# Fitting a nanobody to a DUF5655 protein

Our target is a DUF5655 domain-containing protein from Sphingobacteriaceae. The site is made mostly of loops, where aromatic side chains lie among several arginines.

Target sequence: MKDRVIKNDWRTFDMPELCEVAKMNRALSKEEYQLLVCGFKPRDMDDRWFLYVQNDWVFLHRSWTGHCIFKLKLEVSSDNVILTDIHINRDSDQYRSVNLEADKDEVNSILTSLLGLIRSSFC

Starting nanobody (VHH): EVKLVESGGGLVQPGGSLRLSCAASGSGVSLLLMGWYRQTPGKQRDLVADILRSGIMGYGDSVKGRFTISRDNTKNTVYLQMNSLKPEDTAVYYCYGVDSDDDAYWGQGTQVTVSS

Folding the sequences together gives this model.
């Protein structure tokens, strides 16, 4: 059994105080949730994201700089797993996007891609 | 287009010192992260050192205590002071940088050879 990825497996910096908070409301299947909590550690220089789950939060860090660009709140119930809130880095020295809907689309794309990679690695 | 130009490589005896420089040029680019990787033939590039615009530094385990990274943000230039050089430090040293859009840039590399 492969150990889950944890914060100290990579260089990370916390989300800055200058951030935007918005609703995400993405539903996850139980399988997707189980994969997500495994996390993702970059395999090589072409992987751009480090992902870990801690205390009902999903953290997305740029692999090169270690900056936390997104974090998402998990709400887990017996019937449902939902990513309810997204926190988005708004420090222009770390992340230059200012478009909320583009950021949500980007996060959805990142999560879909990483879940596929985690699934293929047999967490 | 961002261009990274390394200088300062060469041949040095064990125990000697070299100082590498890397200057970034290009329209309006400001690099969040600058640093060096090194590569020996047939191997992947290994992190030597990097430095964020804020001044926070990272070092590979094999160079910690011997190498010092610094940067001049006004010149978009990063420096690597390499002291107590060993034959194992022989490699091509590649400057790299990352901007706020997560785009990475690489220099052409400079050879460092540590040999008697």
């Amino acid at each position: 059994m492969k150990d889950r990825v944890i914060k100290n497996d990579w260089r990370t910096f916390d989300m800055p105080e200058l951030c935007e908070v918005a609703k995400m409301n993405r539903a996850l299947s139980k399988e997707e949730y189980q994969l997500l909590v495994c996390g993702f550690k970059p395999r090589d220089m072409d992987d751009r994201w480090f992902l870990y789950v801690q205390n009902d939060w999903v953290f997305l860090h740029r692999s090169w700089t270690g900056h936390c660009i997104f974090k998402l709140k998990l709400e887990v119930s017996s019937d449902n797993v939902i990513l309810t809130d997204i926190h988005i880095n708004r420090d222009s020295d770390q992340y230059r996007s200012v478009n909320l809907e583009a950021d949500k689309d980007e996060v959805n794309s990142i999560l879909t891609s990483l879940l596929g990679l985690i699934r293929s690695s047999f967490c | 287009e961002v261009k990274l130009v390394e200088s300062g490589g060469g041949l040095v005896q064990p125990g000697g010192s070299l100082r590498l420089s890397c200057a970034a040029s290009g329209s309006g680019v400001s690099l969040l992260l600058m640093g060096w990787y090194r590569q020996t033939p047939g191997k992947q590039r290994d992190l030597v050192a990097d430095i964020l615009r804020s001044g926070i530094m990272g070092y590979g385990d094999s160079v910690k205590g011997r190498f010092t990274i610094s940067r001049d943000n006004t010149k978009n230039t990063v420096y690597l002071q390499m002291n107590s050089l060993k034959p194992e430090d022989t490699a091509v040293y590649y400057c790299y940088g990352v901007d706020s859009d997560d785009d990475a840039y690489w220099g052409q590399g400079t050879q460092v050879t540590v040999s008697s």

All structures and binding effects here are computed predictions, and none is an experimental result. Numbering runs sequentially along each chain and follows no antibody scheme. Every change is in the binder, and each mutant is compared with the reference, the best design so far.

## Mutant 1

Q: Is L33D/R53H/S100V likely to harm binding?

A: Yes, likely harmful. In the reference, L33 in CDR1 rests against target W64 and T65, R53 in CDR2 forms a salt bridge with target D93, and S100 in CDR3 hydrogen-bonds to target R96. The mutant cannot be placed reliably, but each change removes chemistry that those contacts use.

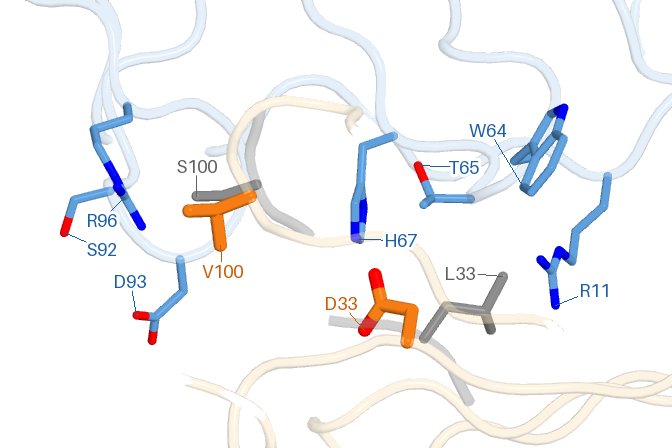
S100V and L33D near target W64, T65 and R96, with old side chains gray, new ones orange and target residues blue. Each close-up shows one of several predicted models, with close polar atoms joined by dashes; only those that persist from model to model count as bonds in the text.

## Mutant 2

Q: Should we expect D50S/S100T to boost binding?

A: No, expect a decline. D50 in CDR2 pairs with target R11, whose charge serine cannot balance, whereas threonine preserves the hydroxyl at binder position 100. The missing charge is a plausible cause, though no dependable pose confirms it.

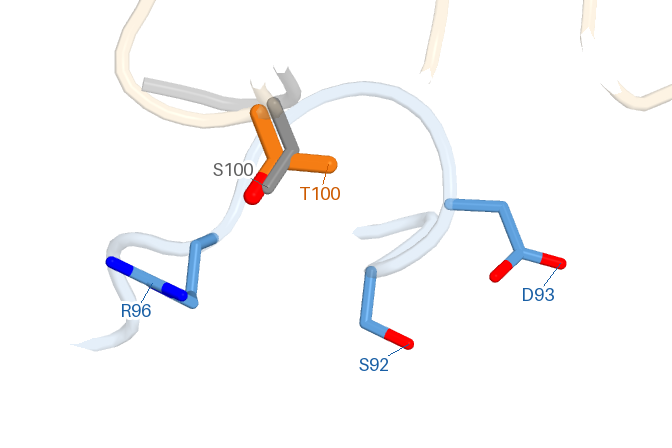
S100T beside target S92, D93 and R96.

## Mutant 3

Q: Is predicted binding gained or reduced with S100A/A104P?

A: Neither; it is about the same. In CDR3, A100 still touches target R96 but loses the hydrogen bond. P104 reaches target R48 and W64, where alanine had no consistent contact. A loss and a gain may cancel, or both may be minor. We keep the starting design.

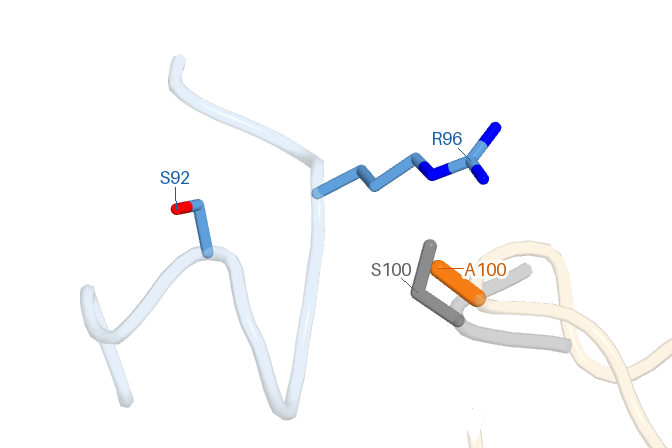
S100A with target S92 and R96.

## Mutant 4

Q: What does L32V/D50L/S100T do to predicted affinity?

A: It lowers it sharply. L32 in CDR1 lies against target D93 and Q94, and valine has less reach. Threonine adds a branch near target R96, and leucine cannot replace binder D50's salt bridge to target R11. With no trustworthy pose, these remain possible explanations.

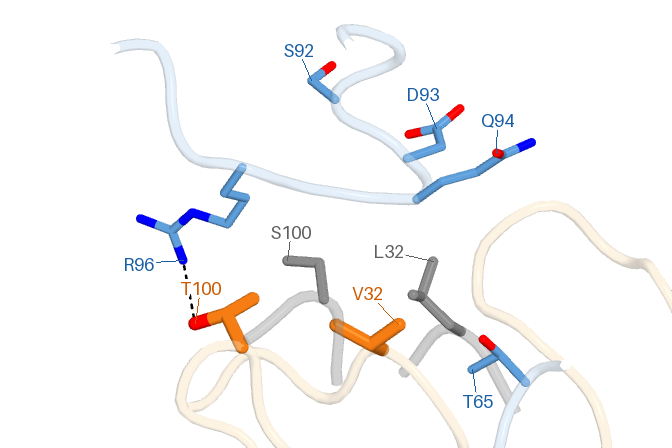
S100T and L32V near target T65, D93, Q94 and R96.

## Mutant 5

Q: Is L52T/D101Y likely to hurt binding?

A: Yes, likely very harmful. L52 in CDR2 covers target F13 and T65, while D101 in CDR3 sits against target R96. The mutant's placement is uncertain. Threonine offers the aromatic ring less nonpolar surface, and tyrosine trades negative charge for bulk beside an arginine, so either could contribute.

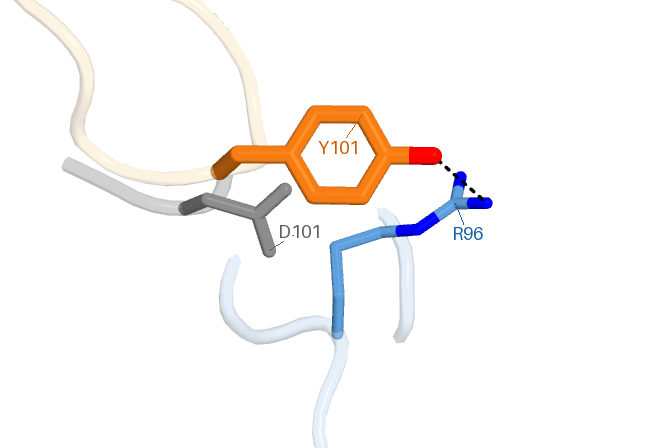
D101Y next to target R96.

## Mutant 6

Q: Should we expect A104I to strengthen binding?

A: Yes, a boost is likely. Alanine makes no lasting contact here, whereas isoleucine extends from CDR3 to target R48 and W64. Its larger hydrocarbon side chain probably fills space beside the tryptophan ring and the arginine's nonpolar stem. This single change earns the credit and enters the reference.

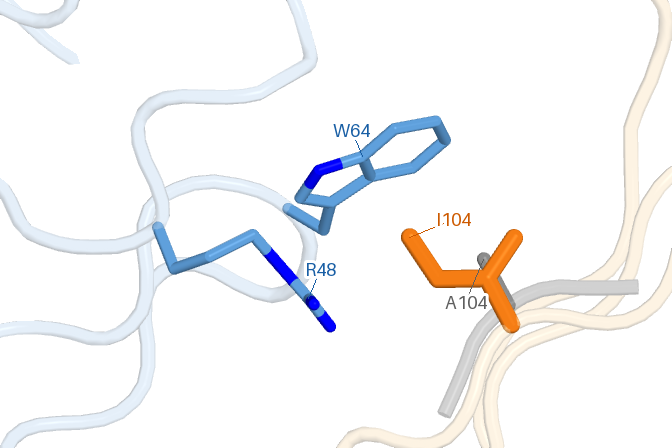
A104I with target R48 and W64.

## Mutant 7

Q: Is modelled binding gained or reduced with D50E/D102E?

A: Reduced. E50 keeps the salt bridge to target R11. In CDR3, however, D102 pairs with both target R48 and R62, and E102 loses both bridges, instead hydrogen-bonding to the target backbone from S63 to T65. Binder D101 also leaves target R96. Since charge is conserved, side-chain length seems to matter.

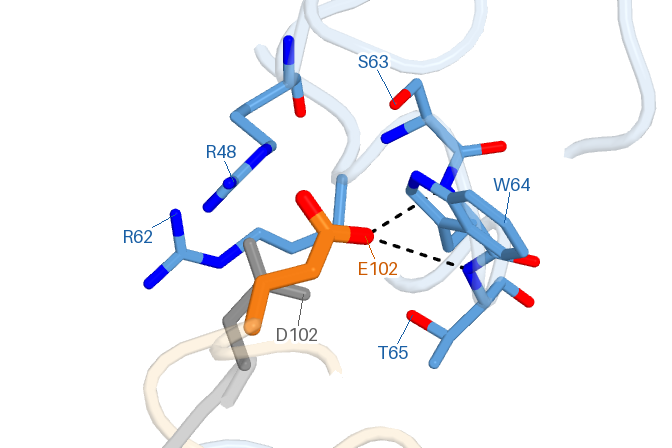
D102E among target R48, R62, S63, W64 and T65.

## Mutant 8

Q: What does G58R/S100P do to computed affinity?

A: It raises it, and both changes join the reference. P100 gives up serine's hydrogen bonds to target R62 and R96 and nestles against target D93 and R96, perhaps stiffening CDR3. In CDR2, R58 lies against target R11, which glycine only grazes. That adds contact but brings two positive charges together, and we cannot tell which change helps.

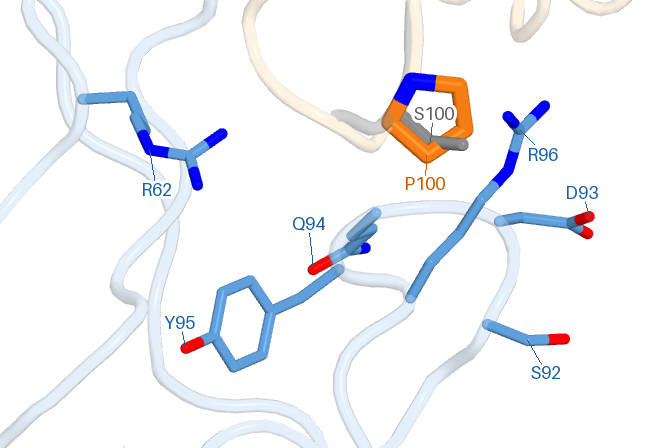
S100P among target R62, D93, Q94 and R96.

## Mutant 9

Q: Is R53H/D102E/I104H likely to damage binding?

A: Yes, a large loss is predicted. H53 forfeits the salt bridge to target D93, and E102 keeps the bridge to target R62 but loses the one to R48. H104 still meets target R48 and W64, though it is more polar than isoleucine. Weaker charge pairing may explain much of the drop.

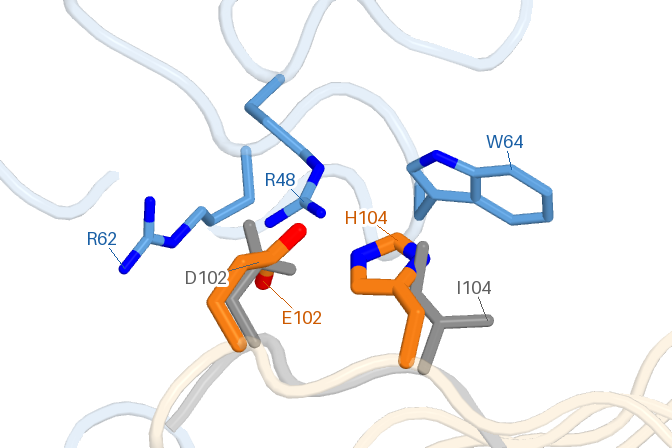
D102E and I104H near target R48, R62 and W64.

## Mutant 10

Q: Should we expect L32I/L52F/Y96V to boost binding?

A: Yes, a gain is likely, and all three are carried forward. In the current reference, L52 contacts only target F13; F52 also spans target R11 and T65. I32 loosens its contact with target T65 and H67, while V96 in CDR3 touches target W64 as tyrosine does. The broad phenyl ring is an appealing explanation, but its effect is not isolated.

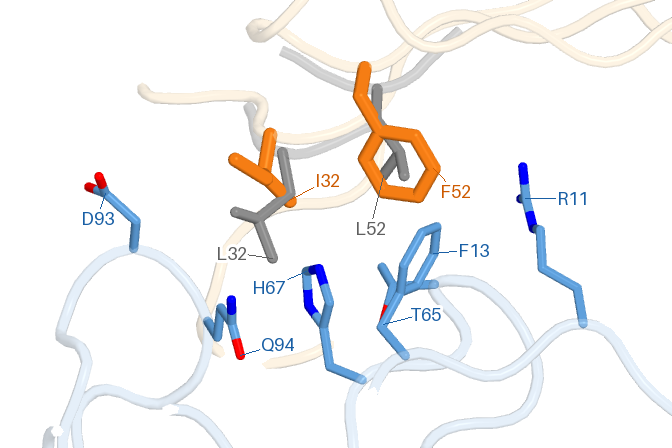
L52F and L32I with target R11, F13, T65, H67 and D93.

## Mutant 11

Q: Is predicted binding gained or reduced with S30G?

A: Neither; it is essentially unchanged. Serine and glycine at this CDR1 position both merely brush target R96, suggesting that the hydroxyl contributes little. The reference keeps serine.

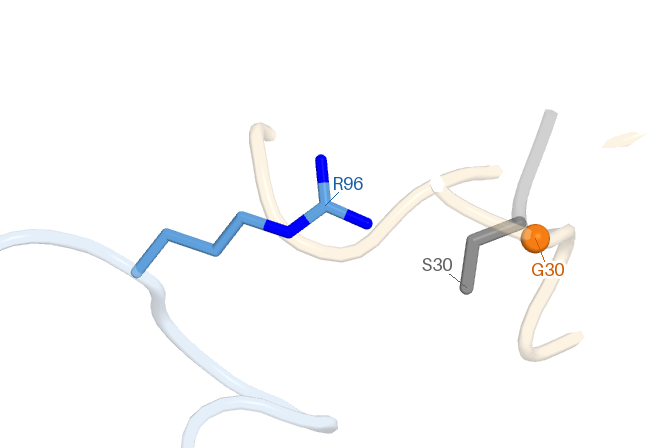
S30G near target R96.

## Mutant 12

Q: What does P100A do to expected affinity?

A: It leaves it about level. Proline touches target D93, Q94 and R96; alanine drops the Q94 contact but gains a backbone hydrogen bond to target R62. Binder I32 also settles against target T65. The proline ring thus looks dispensable, although it stays in the reference.

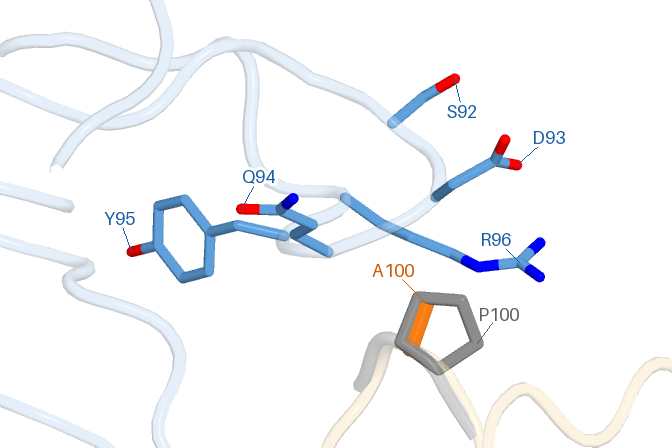
P100A beside target D93, Q94 and R96.

## Mutant 13

Q: Is D50W likely to harm binding?

A: Yes, severe harm is likely. Tryptophan still touches target R11, but the salt bridge is gone. Binder R58 loses contact with that arginine, and binder L33 shifts from target T65 to W64. This lone change shows that the position is sensitive, probably to both lost charge and added bulk.

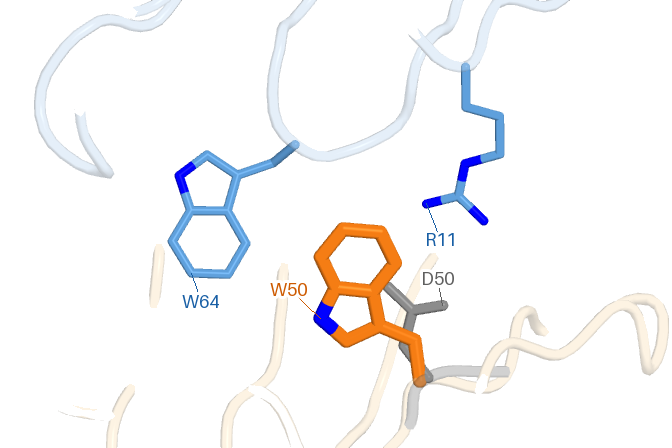
D50W with target R11 and W64.

## Mutant 14

Q: Should we expect V96Y/D103G/I104A to improve binding?

A: No, expect a decline. A104 gives up isoleucine's fit against target R48 and W64, and Y96 fails to hold valine's contact with that tryptophan. Binder position 103, also in CDR3, only skims the target either way. New polar contacts, including a salt bridge from binder D99 to target R96, apparently cannot offset the poorer packing.

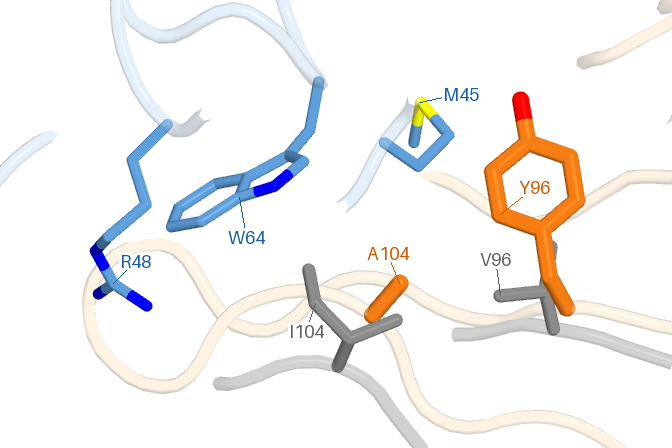
I104A and V96Y near target M45, R48 and W64.

## Mutant 15

Q: Is computed binding gained or reduced with L33F/D101M?

A: Greatly reduced. F33 adds target W64 to leucine's contact with T65, and M101 remains against target R96, so the contacts do not explain the drop. Crowding by the ring and loss of negative charge near the arginine are only guesses.

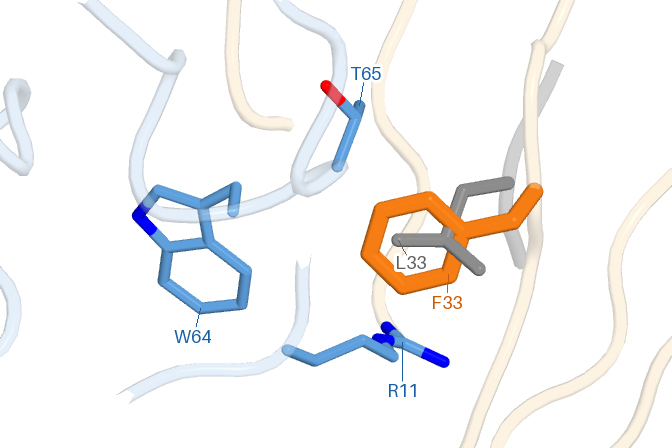
L33F with target R11, W64 and T65.

## Mutant 16

Q: What does F52I/D101T/D102W do to predicted affinity?

A: It lowers it greatly. I52 keeps target F13 but loses R11 and T65, while T101 stays on target R96. W102 finds new partners, including target W49, I69 and Y95, but surrenders the salt bridges to target R48 and R62. Extra surface seems a poor substitute for those charge pairs, though all three changes may contribute.

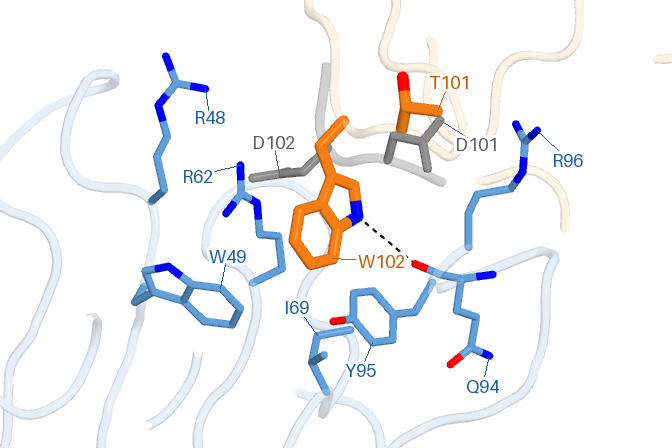
D102W and D101T among target R48, W49, R62, Y95 and R96.

## Mutant 17

Q: Is D50T/I56M likely to weaken binding?

A: Yes, likely harmful. T50 scarcely reaches target R11, while M56 in CDR2 preserves isoleucine's contact with target F13. Binder V98 also slips off target T65. The lost salt bridge is the likelier cause, since every mutant lacking an acid at position 50 fares worse.

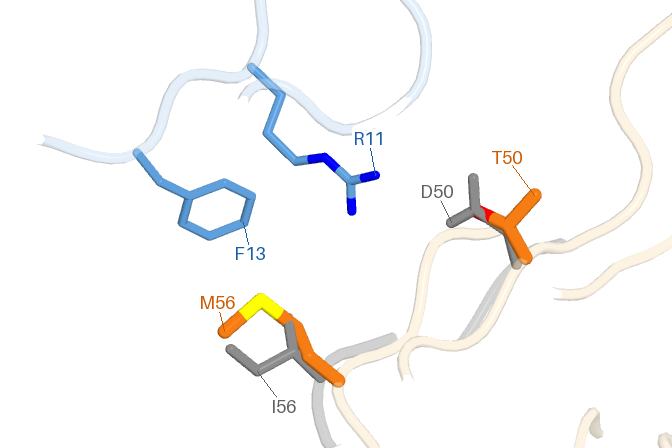
I56M and D50T beside target R11 and F13.

## Mutant 18

Q: Should we expect F52N/I56V/D102G to boost binding?

A: No, expect a steep decline. V56 still meets target F13, but the small, polar N52 hardly does, and it loses target R11 and T65. G102 has no side chain to pair with target R48 and R62. Two separate anchors appear to weaken together.

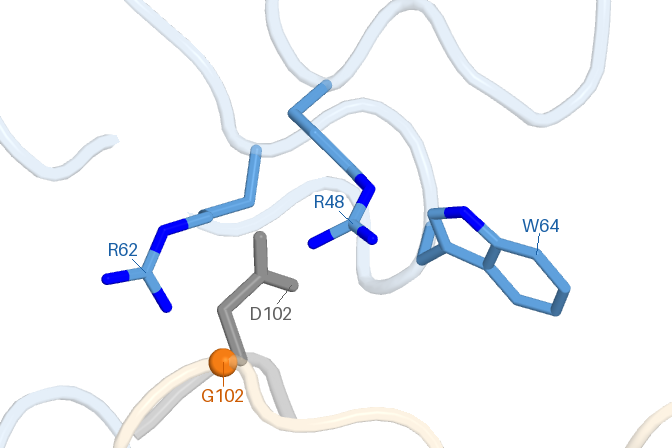
D102G near target R48, R62 and W64.

## The resulting design

Mutant 10 is the best overall. It carries L32I/L52F/G58R/Y96V/S100P/A104I and is predicted to bind far better than the starting nanobody, with a confidently modelled interface.

Final sequence: EVKLVESGGGLVQPGGSLRLSCAASGSGVSLILMGWYRQTPGKQRDLVADIFRSGIMRYGDSVKGRFTISRDNTKNTVYLQMNSLKPEDTAVYYCVGVDPDDDIYWGQGTQVTVSS

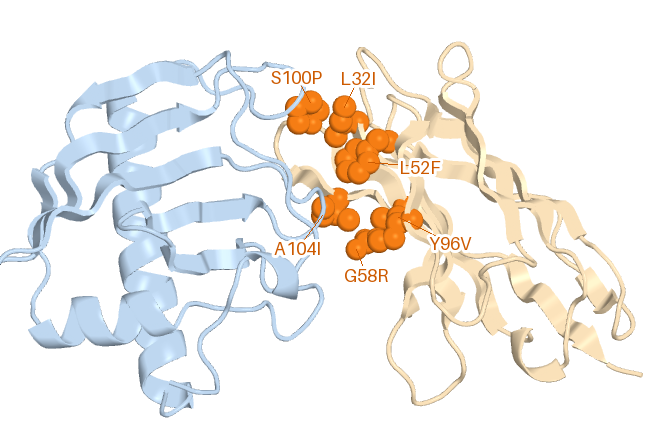
The whole final complex, with the target pale blue, the binder pale orange and side chains that differ from the start as orange spheres.

## What this target wants

The predictions favor short acids facing the target's arginines: binder D50 for target R11, and binder D102 for target R48 and R62. Binder R53 supplies the opposite pairing with target D93.

They also favor nonpolar cover for the target's aromatic rings. Binder V96, V98 and I104 surround target W64 together with framework Y37 and W106, and I104 is the one gain traced to a single change. Binder F52 and I56 cover target F13. There is more freedom at binder position 100, which accepts proline or alanine, and at 30, which accepts serine or glycine.

The predictions disfavor neutral or bulky replacements at binder positions 50 and 102, and even glutamate appears only in poorer designs. Small polar residues at 52, histidine at 53 and replacements of L33 or D101 also accompany losses, though always alongside other changes. On this site, added contact looks most promising when it leaves the existing salt bridges intact.